The starting design was an antibody Fv, modelled with loops from both its heavy chain (HC) and light chain (LC) resting against a DNA-binding protein.

Target sequence: MDDIFKKLSDWIREQIESVTNDIVRLKTEELNATLWTREEVCNKMNLSPTTFDNYYRYDPTFPKELPAKRWKKAEVLAWLNGNY

Starting design: VH: EVQLQESGPSLVKPSQTLSLTCSVTGDSVTSNAWSWIRKFPGNKLEYMGYITRSGSTTYHPSLKSRISITRDTSKNQYYLQLNSVTTEDTATYYCARLDGRYWGQGTSVTVSS VL: DIVLTQSPATLSVTPGDSVSLSCRASQSIDPALHWYQQKSHESPRLLIKYATILMSGIPSRFSGSGSGTDFTLSINSVETEDFGMYFCQQLWDQPLTFGGGTKLEIK

Co-folded model of the target and the binder:
């Protein structure tokens, strides 16, 4: 009786861990795929577009601008937290 | 007021390691990116590399095999180490904030036997 | 590497003259260019950031202009304290590089 419950419990735990890992992976992929426009970056940084262009946009440590004036959201957030 | 001051030897022998210290006051070494720049005889400037707020480093490709930039947050200092120096490394060395606004006074280093 | 070519190498002028110093890049770097002044026995001083933005504390007789590959530092009515070396620096791509400099000297 206890052995059967242990086997079922272990199987349930493995299913929960698998689903949890899938959710974490999908959320990470979504974050990494999100691109921000200049306006979205400025809004996050609470800056006017002029201030962003004059002090941050071309700073060598700031995330590299992608074609069509886009930035990776994950990189901008990392830079703001001192992790880039 | 942000101030930077270089310190280290003025004479180093060929094949040895050049080690310099930049002492920072008025700002934190973890709040900005910090650079090493050198000026050769003949007024040629070279951007050697920098360390970012996160501690990651970027080096000039010609120096990458022998340069190291590190920091000590408790002393509020950052460092240059240049291995296997030759007479061609004779220069005035500057520490500077990456944005170019604050520079140390510069330290003259001669590599000679 | 992005090469910055400064011209002329030496510019001899009389105080009161207006001058223009050229920095030409081997590829488009607009606006990622800084201008520095370095007087004898001093550290570089940042004059202009990002091609056109005058730094706080720099006299208004200094100005920067240009785009693409061609950039100019202008000094309107040169003063005696302006003599020295002038360098441009690009921040567009690694490695960060400097121009060869222009010496501004008294005629």
């Amino acid at each position: 009786m206890d052995d059967i419950f242990k086997k079922l419990s272990d199987w349930i735990r493995e299913q929960i861990e698998s689903v949890t890992n899938d959710i974490v992976r999908l959320k990470t992929e979504e974050l990494n795929a999100t691109l921000w426009t200049r306006e979205e970056v400025c809004n996050k940084m609470n800056l006017s577009p002029t201030t962003f262009d004059n002090y941050y946009r071309y700073d060598p440590t700031f995330p590299k601008e992608l074609p069509a004036k886009r930035w990776k959201k994950a990189e901008v957030l990392a830079w703001l937290n001192g992790n880039y | 007021e942000v101030q930077l001051q270089e310190s280290g030897p003025s004479l180093v022998k060929p094949s040895q390691t050049l080690s310099l210290t930049c002492s920072v006051t008025g700002d934190s070494v973890t709040s900005n990116a910090w650079s090493w720049i050198r000026k050769f005889p003949g007024n040629k400037l070279e951007y050697m590399g920098y360390i970012t707020r996160s501690g990651s480093t970027t080096y000039h490709p010609s120096l990458k095999s022998r340069i190291s930039i590190t920091r000590d947050t408790s002393k509020n200092q950052y460092y240059l180490q240049l291995n296997s120096v030759t007479t061609e490394d004779t220069a005035t060395y500057y520490c500077a904030r990456l944005d170019g606004r604050y520079w140390g006074q510069g330290t003259s280093v001669t590599v000679s036997s | 590497d992005i090469v910055l070519t400064q011209s002329p190498a030496t510019l001899s002028v009389t105080p009161g003259d207006s001058v223009s110093l050229s920095c030409r890049a081997s590829q488009s770097i607009d606006p990622a260019l800084h201008w520095y002044q370095q007087k004898s026995h001093e550290s570089p001083r940042l004059l202009i950031k990002y091609a056109t933005i005058l730094m706080s504390g720099i006299p208004s007789r200094f100005s920067g202009s240009g785009s693409g590959t061609d950039f100019t530092l202008s000094i309107n009515s040169v003063e005696t304290e302006d003599f020295g070396m002038y360098f441009c620096q690009q921040l567009w791509d690694q490695p960060l590089t400097f121009g060869g400099g222009t010496k501004l000297e008294i005629k």

Residues are numbered sequentially along each chain, not by an antibody scheme, and binder residues carry the prefix HC or LC. All structures were predicted, and every verdict on binding came from scoring their interfaces rather than from measurement.

Three leucines, HC Leu98 in CDR-H3 and LC Leu91 and LC Leu96 in CDR-L3, gathered around target Pro60. On one side, LC Pro31 lay against target Tyr58 and LC Ile53 against target Asn54, while LC Tyr50 touched both and hydrogen-bonded to the backbone of target Asp59. In CDR-H2, HC Arg53 leaned on target Trp79 and hydrogen-bonded to its backbone, and HC Ser54 met target Asn83. This design served as the first reference, the best design so far, from which each mutant was made and against which it was judged.

LC P31G, in CDR-L1, left predicted binding about the same. Without the proline ring, the position only grazed target Tyr58, but neighbouring LC Asp30 gained a hydrogen bond to that tyrosine and a salt bridge to target Arg57. Across the interface, HC Arg53 left target Trp79 and settled against target Tyr84. The gains and losses may have cancelled, and the reference was kept.

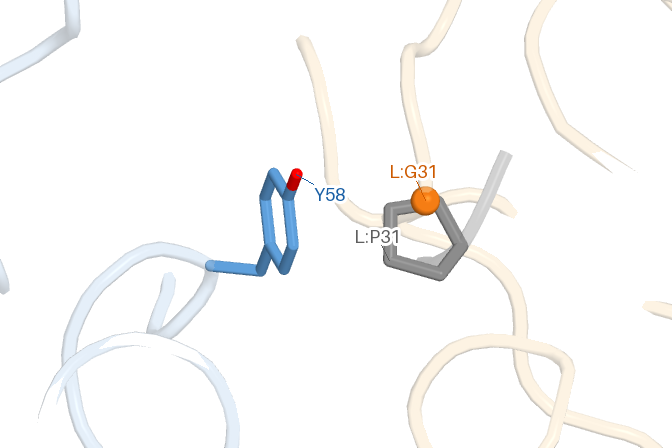
LC P31G beside target Tyr58, with the old side chain in gray, the new one in orange and the target in blue. Each close-up shows one of several predicted models, with close polar atoms joined by dashes; the text follows the consensus of the predictions, so the two can differ.

HC S54N + LC A32G was a poorer predicted binder. HC Ser54 had rested on target Asn83, whereas LC Ala32, in CDR-L1, had no consistent partner. The mutant lengthened one polar side chain and removed a methyl group, but it could not be placed reliably on the target, so no new contacts showed which change mattered.

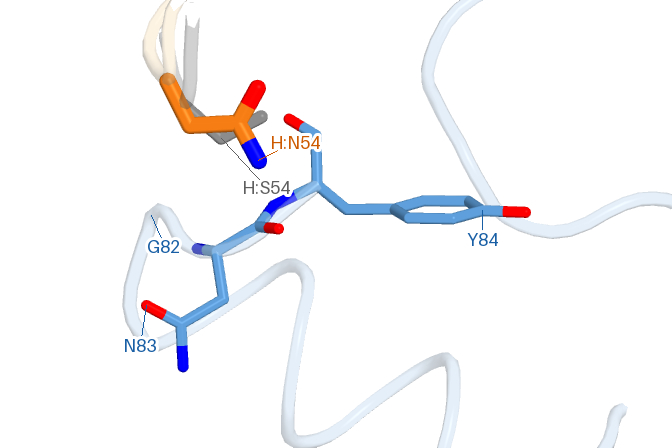
HC S54N with target Gly82, Asn83 and Tyr84.

With HC Y50H + LC Y50F, the modelled interface deteriorated sharply. HC Tyr50, in CDR-H2, had only brushed target Pro60 and Thr61, and histidine offered a smaller, more polar ring there. In CDR-L2, phenylalanine kept the ring that had met target Asn54 and Tyr58, but lacked a hydroxyl for bonding to the target Asp59 backbone. Either change could have been costly, and no trustworthy pose emerged.

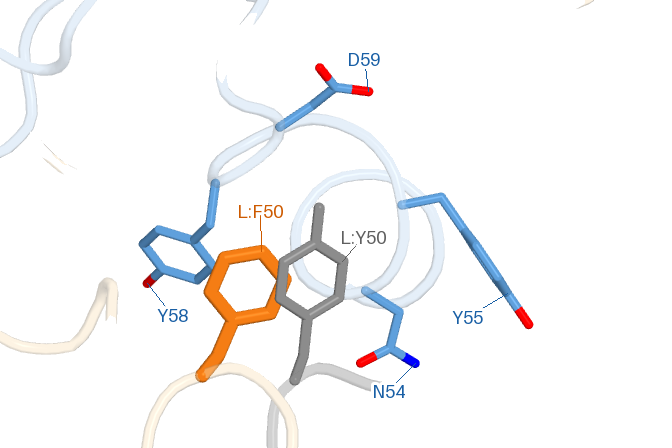
LC Y50F among target Asn54, Tyr55, Tyr58 and Asp59.

HC Y50K + HC R53H also gave a far poorer predicted binder. Lysine put a flexible, charged chain where an aromatic ring had bordered target Pro60 and Thr61. Histidine, shorter than arginine and mostly neutral, may have been unable to reach the backbone of target Trp79. Both explanations remained inferences, because the mutant's position on the target was uncertain.

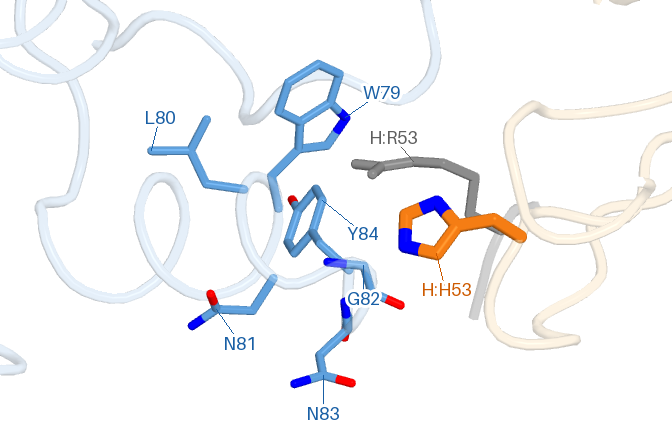
HC R53H, laid onto the reference pose, beside the target stretch from Trp79 to Tyr84.

The modelled interface deteriorated greatly with HC S54M + LC A32F. Both substitutions replaced a small residue with a bulky hydrophobic one, the first beside polar target Asn83 and the second at a position with no stable target contact. Crowding was a plausible cause, although the prediction settled on no clear arrangement that could confirm it.

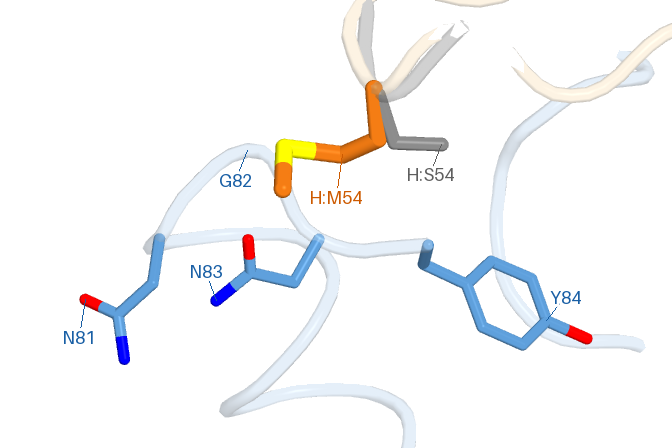
HC S54M, laid onto the reference pose, with target Asn81, Gly82, Asn83 and Tyr84.

HC Y50H + LC P31S was a much poorer predicted binder, again without a dependable pose. Serine removed the proline ring from target Tyr58, but glycine had already done that at no evident cost. Suspicion therefore leaned toward the loss of HC Tyr50, shared by three badly affected mutants despite its light contact with target Pro60 and Thr61. None of the three had changed it alone, however.

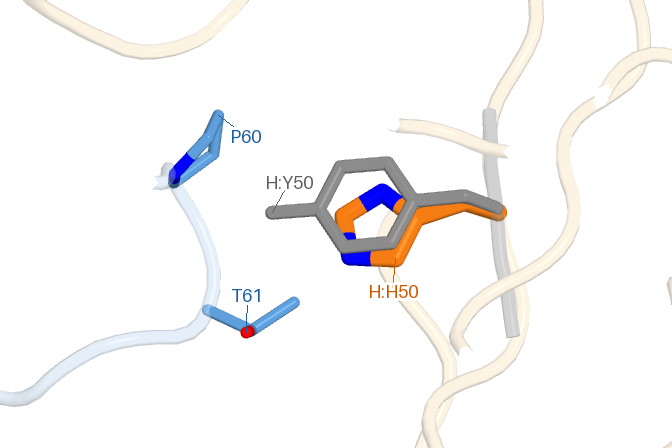
HC Y50H, laid onto the reference pose, next to target Pro60 and Thr61.

With LC P31K + LC A32G, the modelled interface improved. LC Lys31 took over the packing against target Tyr58, as the long hydrocarbon stem of lysine can do on an aromatic ring, and LC Gly32 came just within reach of the same residue. LC Asp30 gained a salt bridge to target Arg57, along with a hydrogen bond and close contact with target Tyr58, while HC Arg53 lost its hold on target Trp79. Removing a proline and adding a glycine may have let CDR-L1 settle more favorably. LC A32G had earlier appeared in a poorer mutant, so the credit belonged to the pair, and both were carried into the new reference.

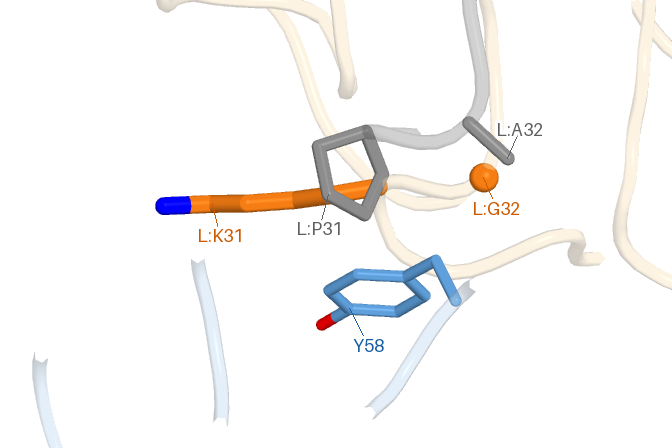
LC P31K + LC A32G beside target Tyr58.

LC Y50V produced a better predicted binder and became the reference in turn. In CDR-L2, the tyrosine had lain against target Asn54 and Tyr58, whereas valine kept only the contact with Tyr58. The contacts alone did not explain the gain, though a compact hydrophobic side chain may have fitted more comfortably beside the target ring. This single substitution showed that, with the remodelled CDR-L1, the position needed neither an aromatic ring nor a hydroxyl.

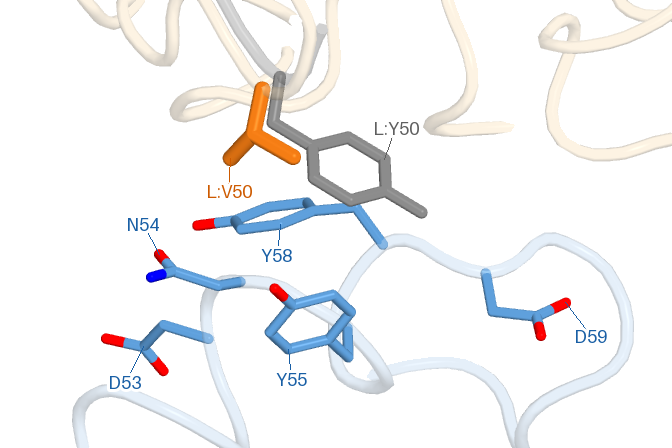
LC Y50V with target Asp53, Asn54, Tyr55, Tyr58 and Asp59.

HC R53F + LC K31W made the modelled interface deteriorate severely. In the reference, HC Arg53 only skimmed target Trp79 and Tyr84, and LC Lys31 rested on target Tyr58. Aromatic residues might seem natural partners for those rings, yet no credible pose resulted. The rigid side chains may not have fitted where flexible ones had, or the loss of two positive charges may have mattered.

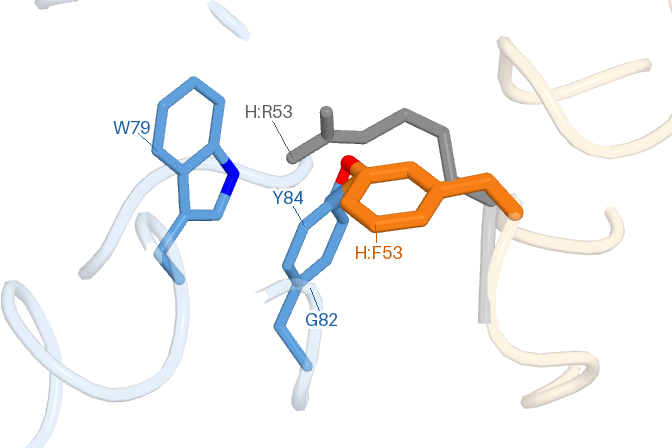
HC R53F near target Trp79, Gly82 and Tyr84.

HC T52K made little difference to predicted binding. The threonine, in CDR-H2, had been in contact with target Tyr84, and the longer lysine lay against target Thr61 instead. Exchanging one partner for another appeared to be an even trade, and the substitution was not kept.

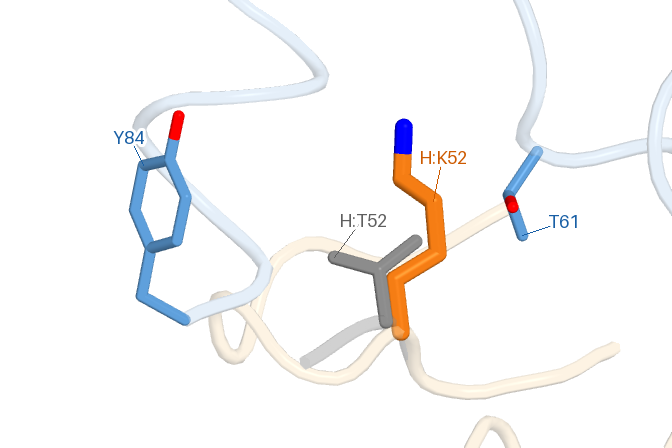
HC T52K with target Thr61 and Tyr84.

After HC S54N alone, the modelled interface held steady. Serine had by now only a glancing contact with target Gly82, Asn83 and Tyr84. Asparagine pressed against the latter two and formed hydrogen bonds to the backbone of target Tyr84, including one from its own backbone. Such bonds at a chain terminus may do little more than replace bonds to water, which could explain why the closer contact brought no benefit. The reference stayed as it was.

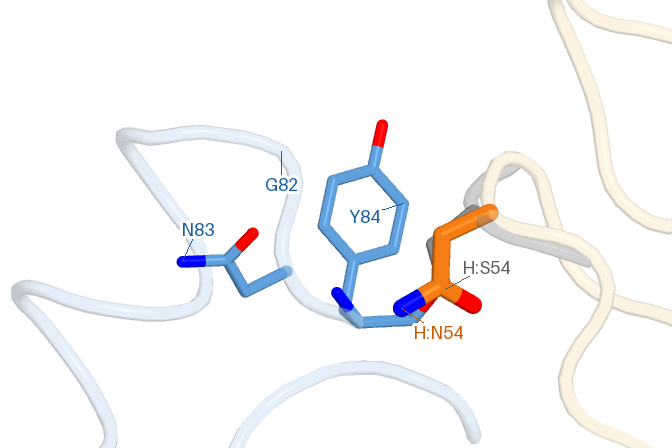
HC S54N beside target Gly82, Asn83 and Tyr84.

LC K31I + LC G32V was a far poorer predicted binder. The reference had LC Lys31 against target Tyr58 and LC Gly32 at its edge, but the mutant had no reliable placement. Isoleucine and valine both branch close to the backbone and restrict its shape, so together they may have undone the fit of CDR-L1 around the target ring.

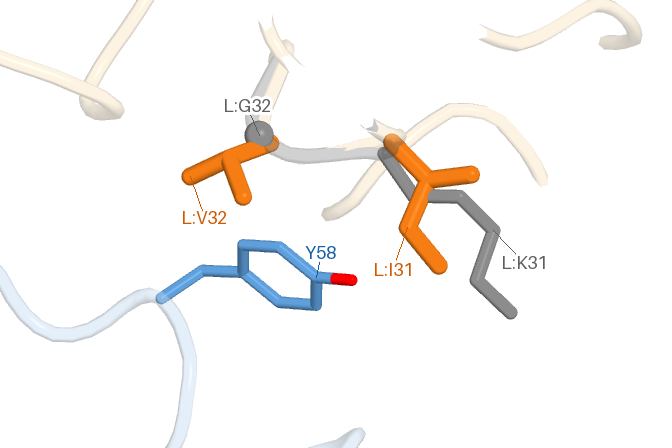
LC K31I + LC G32V, laid onto the reference pose, beside target Tyr58.

For HC Y50R + HC S54N, the modelled interface deteriorated. Arginine brushed target Pro60 and Thr61 much as tyrosine had, and asparagine, like serine, stayed at the fringe of target Gly82, Asn83 and Tyr84, so the contacts revealed no cause. Because HC S54N alone had been neutral on this same reference, the decline pointed to HC Y50R, at least in this pairing. It fitted the idea that this site preferred tyrosine to a charged or more polar side chain.

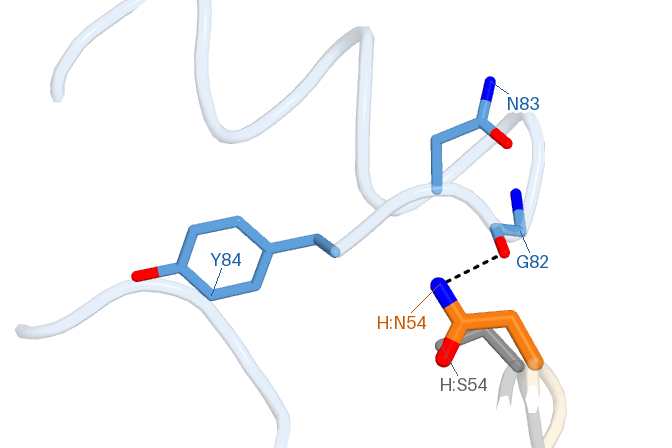
HC S54N alongside target Gly82, Asn83 and Tyr84.

HC T52K + HC L98V yielded a better predicted binder. In CDR-H3, the shorter valine preserved the contact with target Pro60, and HC Lys52 now reached both target Thr61 and Tyr84. Unchanged residues also engaged: HC Tyr50 hydrogen-bonded to the backbone of target Pro60 and lay against target Thr61, and HC Arg53 returned to target Trp79. Since HC T52K alone had been neutral, adding HC L98V made the difference, perhaps by letting the heavy chain sit closer. Whether valine would have helped without the lysine was not tested. Both entered the new reference.

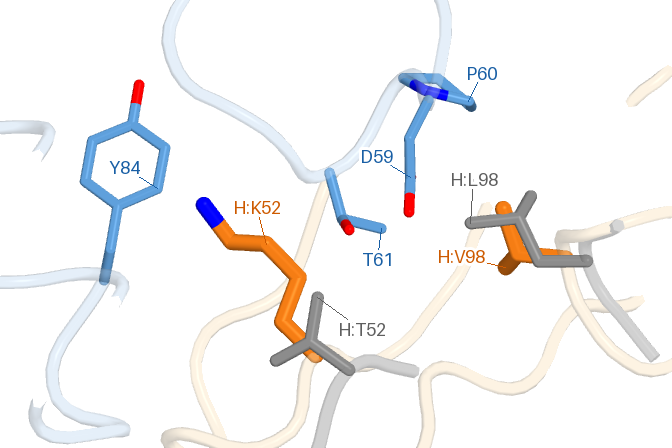
HC T52K + HC L98V with target Asp59, Pro60, Thr61 and Tyr84.

HC S54N + LC I29V left predicted binding essentially unchanged. HC Ser54 already contacted target Asn83 and Tyr84 and bonded to the backbone of the latter. Asparagine bonded to the backbones of both but packed only against Asn83, and HC Tyr50 lost its hydrogen bond to target Pro60. In CDR-L1, neither LC Ile29 nor its valine replacement made a lasting target contact. The interactions seemed merely redistributed, and the reference was retained.

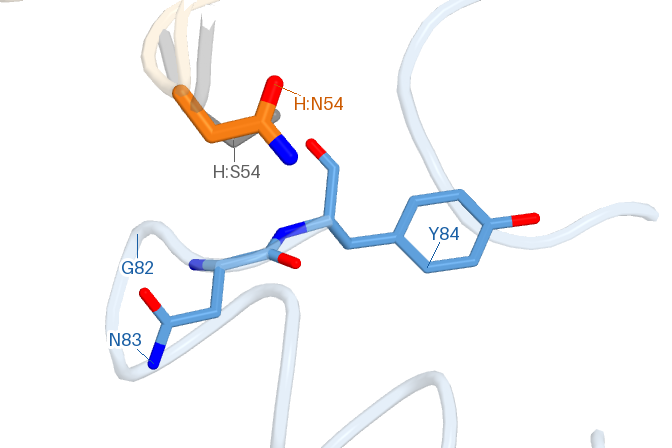
HC S54N near target Gly82, Asn83 and Tyr84.

The best design overall carried HC T52K + HC L98V + LC P31K + LC A32G + LC Y50V. It was a far better predicted binder than the starting design, although its interface was modelled with only moderate confidence.

Final design: VH: EVQLQESGPSLVKPSQTLSLTCSVTGDSVTSNAWSWIRKFPGNKLEYMGYIKRSGSTTYHPSLKSRISITRDTSKNQYYLQLNSVTTEDTATYYCARVDGRYWGQGTSVTVSS VL: DIVLTQSPATLSVTPGDSVSLSCRASQSIDKGLHWYQQKSHESPRLLIKVATILMSGIPSRFSGSGSGTDFTLSINSVETEDFGMYFCQQLWDQPLTFGGGTKLEIK

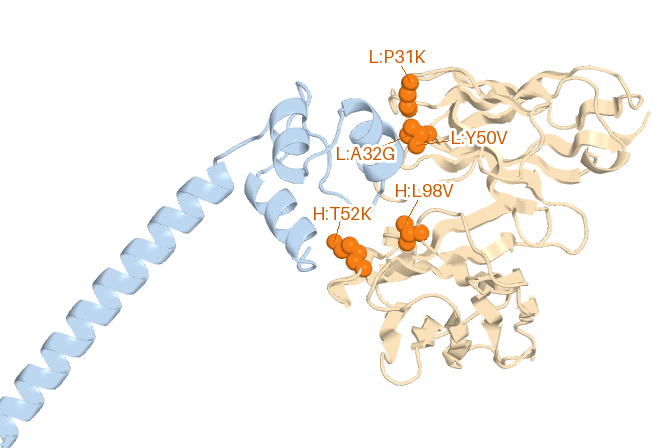
The whole final complex, with the target in pale blue, the binder in pale orange and the side chains that differ from the start as orange spheres.

The predictions favored a binder built around target Tyr58 and Pro60. Around Pro60 they favored aliphatic side chains, supplied by HC Val98, LC Leu91 and LC Leu96, with HC Tyr50 bonding to the proline's backbone and resting on target Thr61. Around Tyr58 they favored a compact LC Val50 and a flexible LC Lys31 paired with a minimal LC Gly32. LC Trp92 covered target Tyr58 and Glu65, and LC Ile53 met target Asn54. Acidic residues matched the target's positive charges: LC Asp93 paired with target Lys64, and LC Asp30 paired with target Arg57 and bonded to Tyr58, though it also lay near the like charge of target Glu65. Neither aspartate was varied, so their value was inferred from contacts alone.

Toward the target's C-terminus, the favored design had long, flexible side chains, with HC Lys52 spanning target Thr61 and Tyr84 and HC Arg53 holding target Trp79. A small polar HC Ser54 sufficed for target Asn83 and Tyr84, and asparagine added nothing. With the caution that these changes were all tested in pairs, the predictions argued against replacing HC Tyr50 with histidine, lysine or arginine, putting a ring in place of HC Arg53 or methionine in place of HC Ser54, and filling LC positions 31 and 32 with bulky aromatic or branched side chains.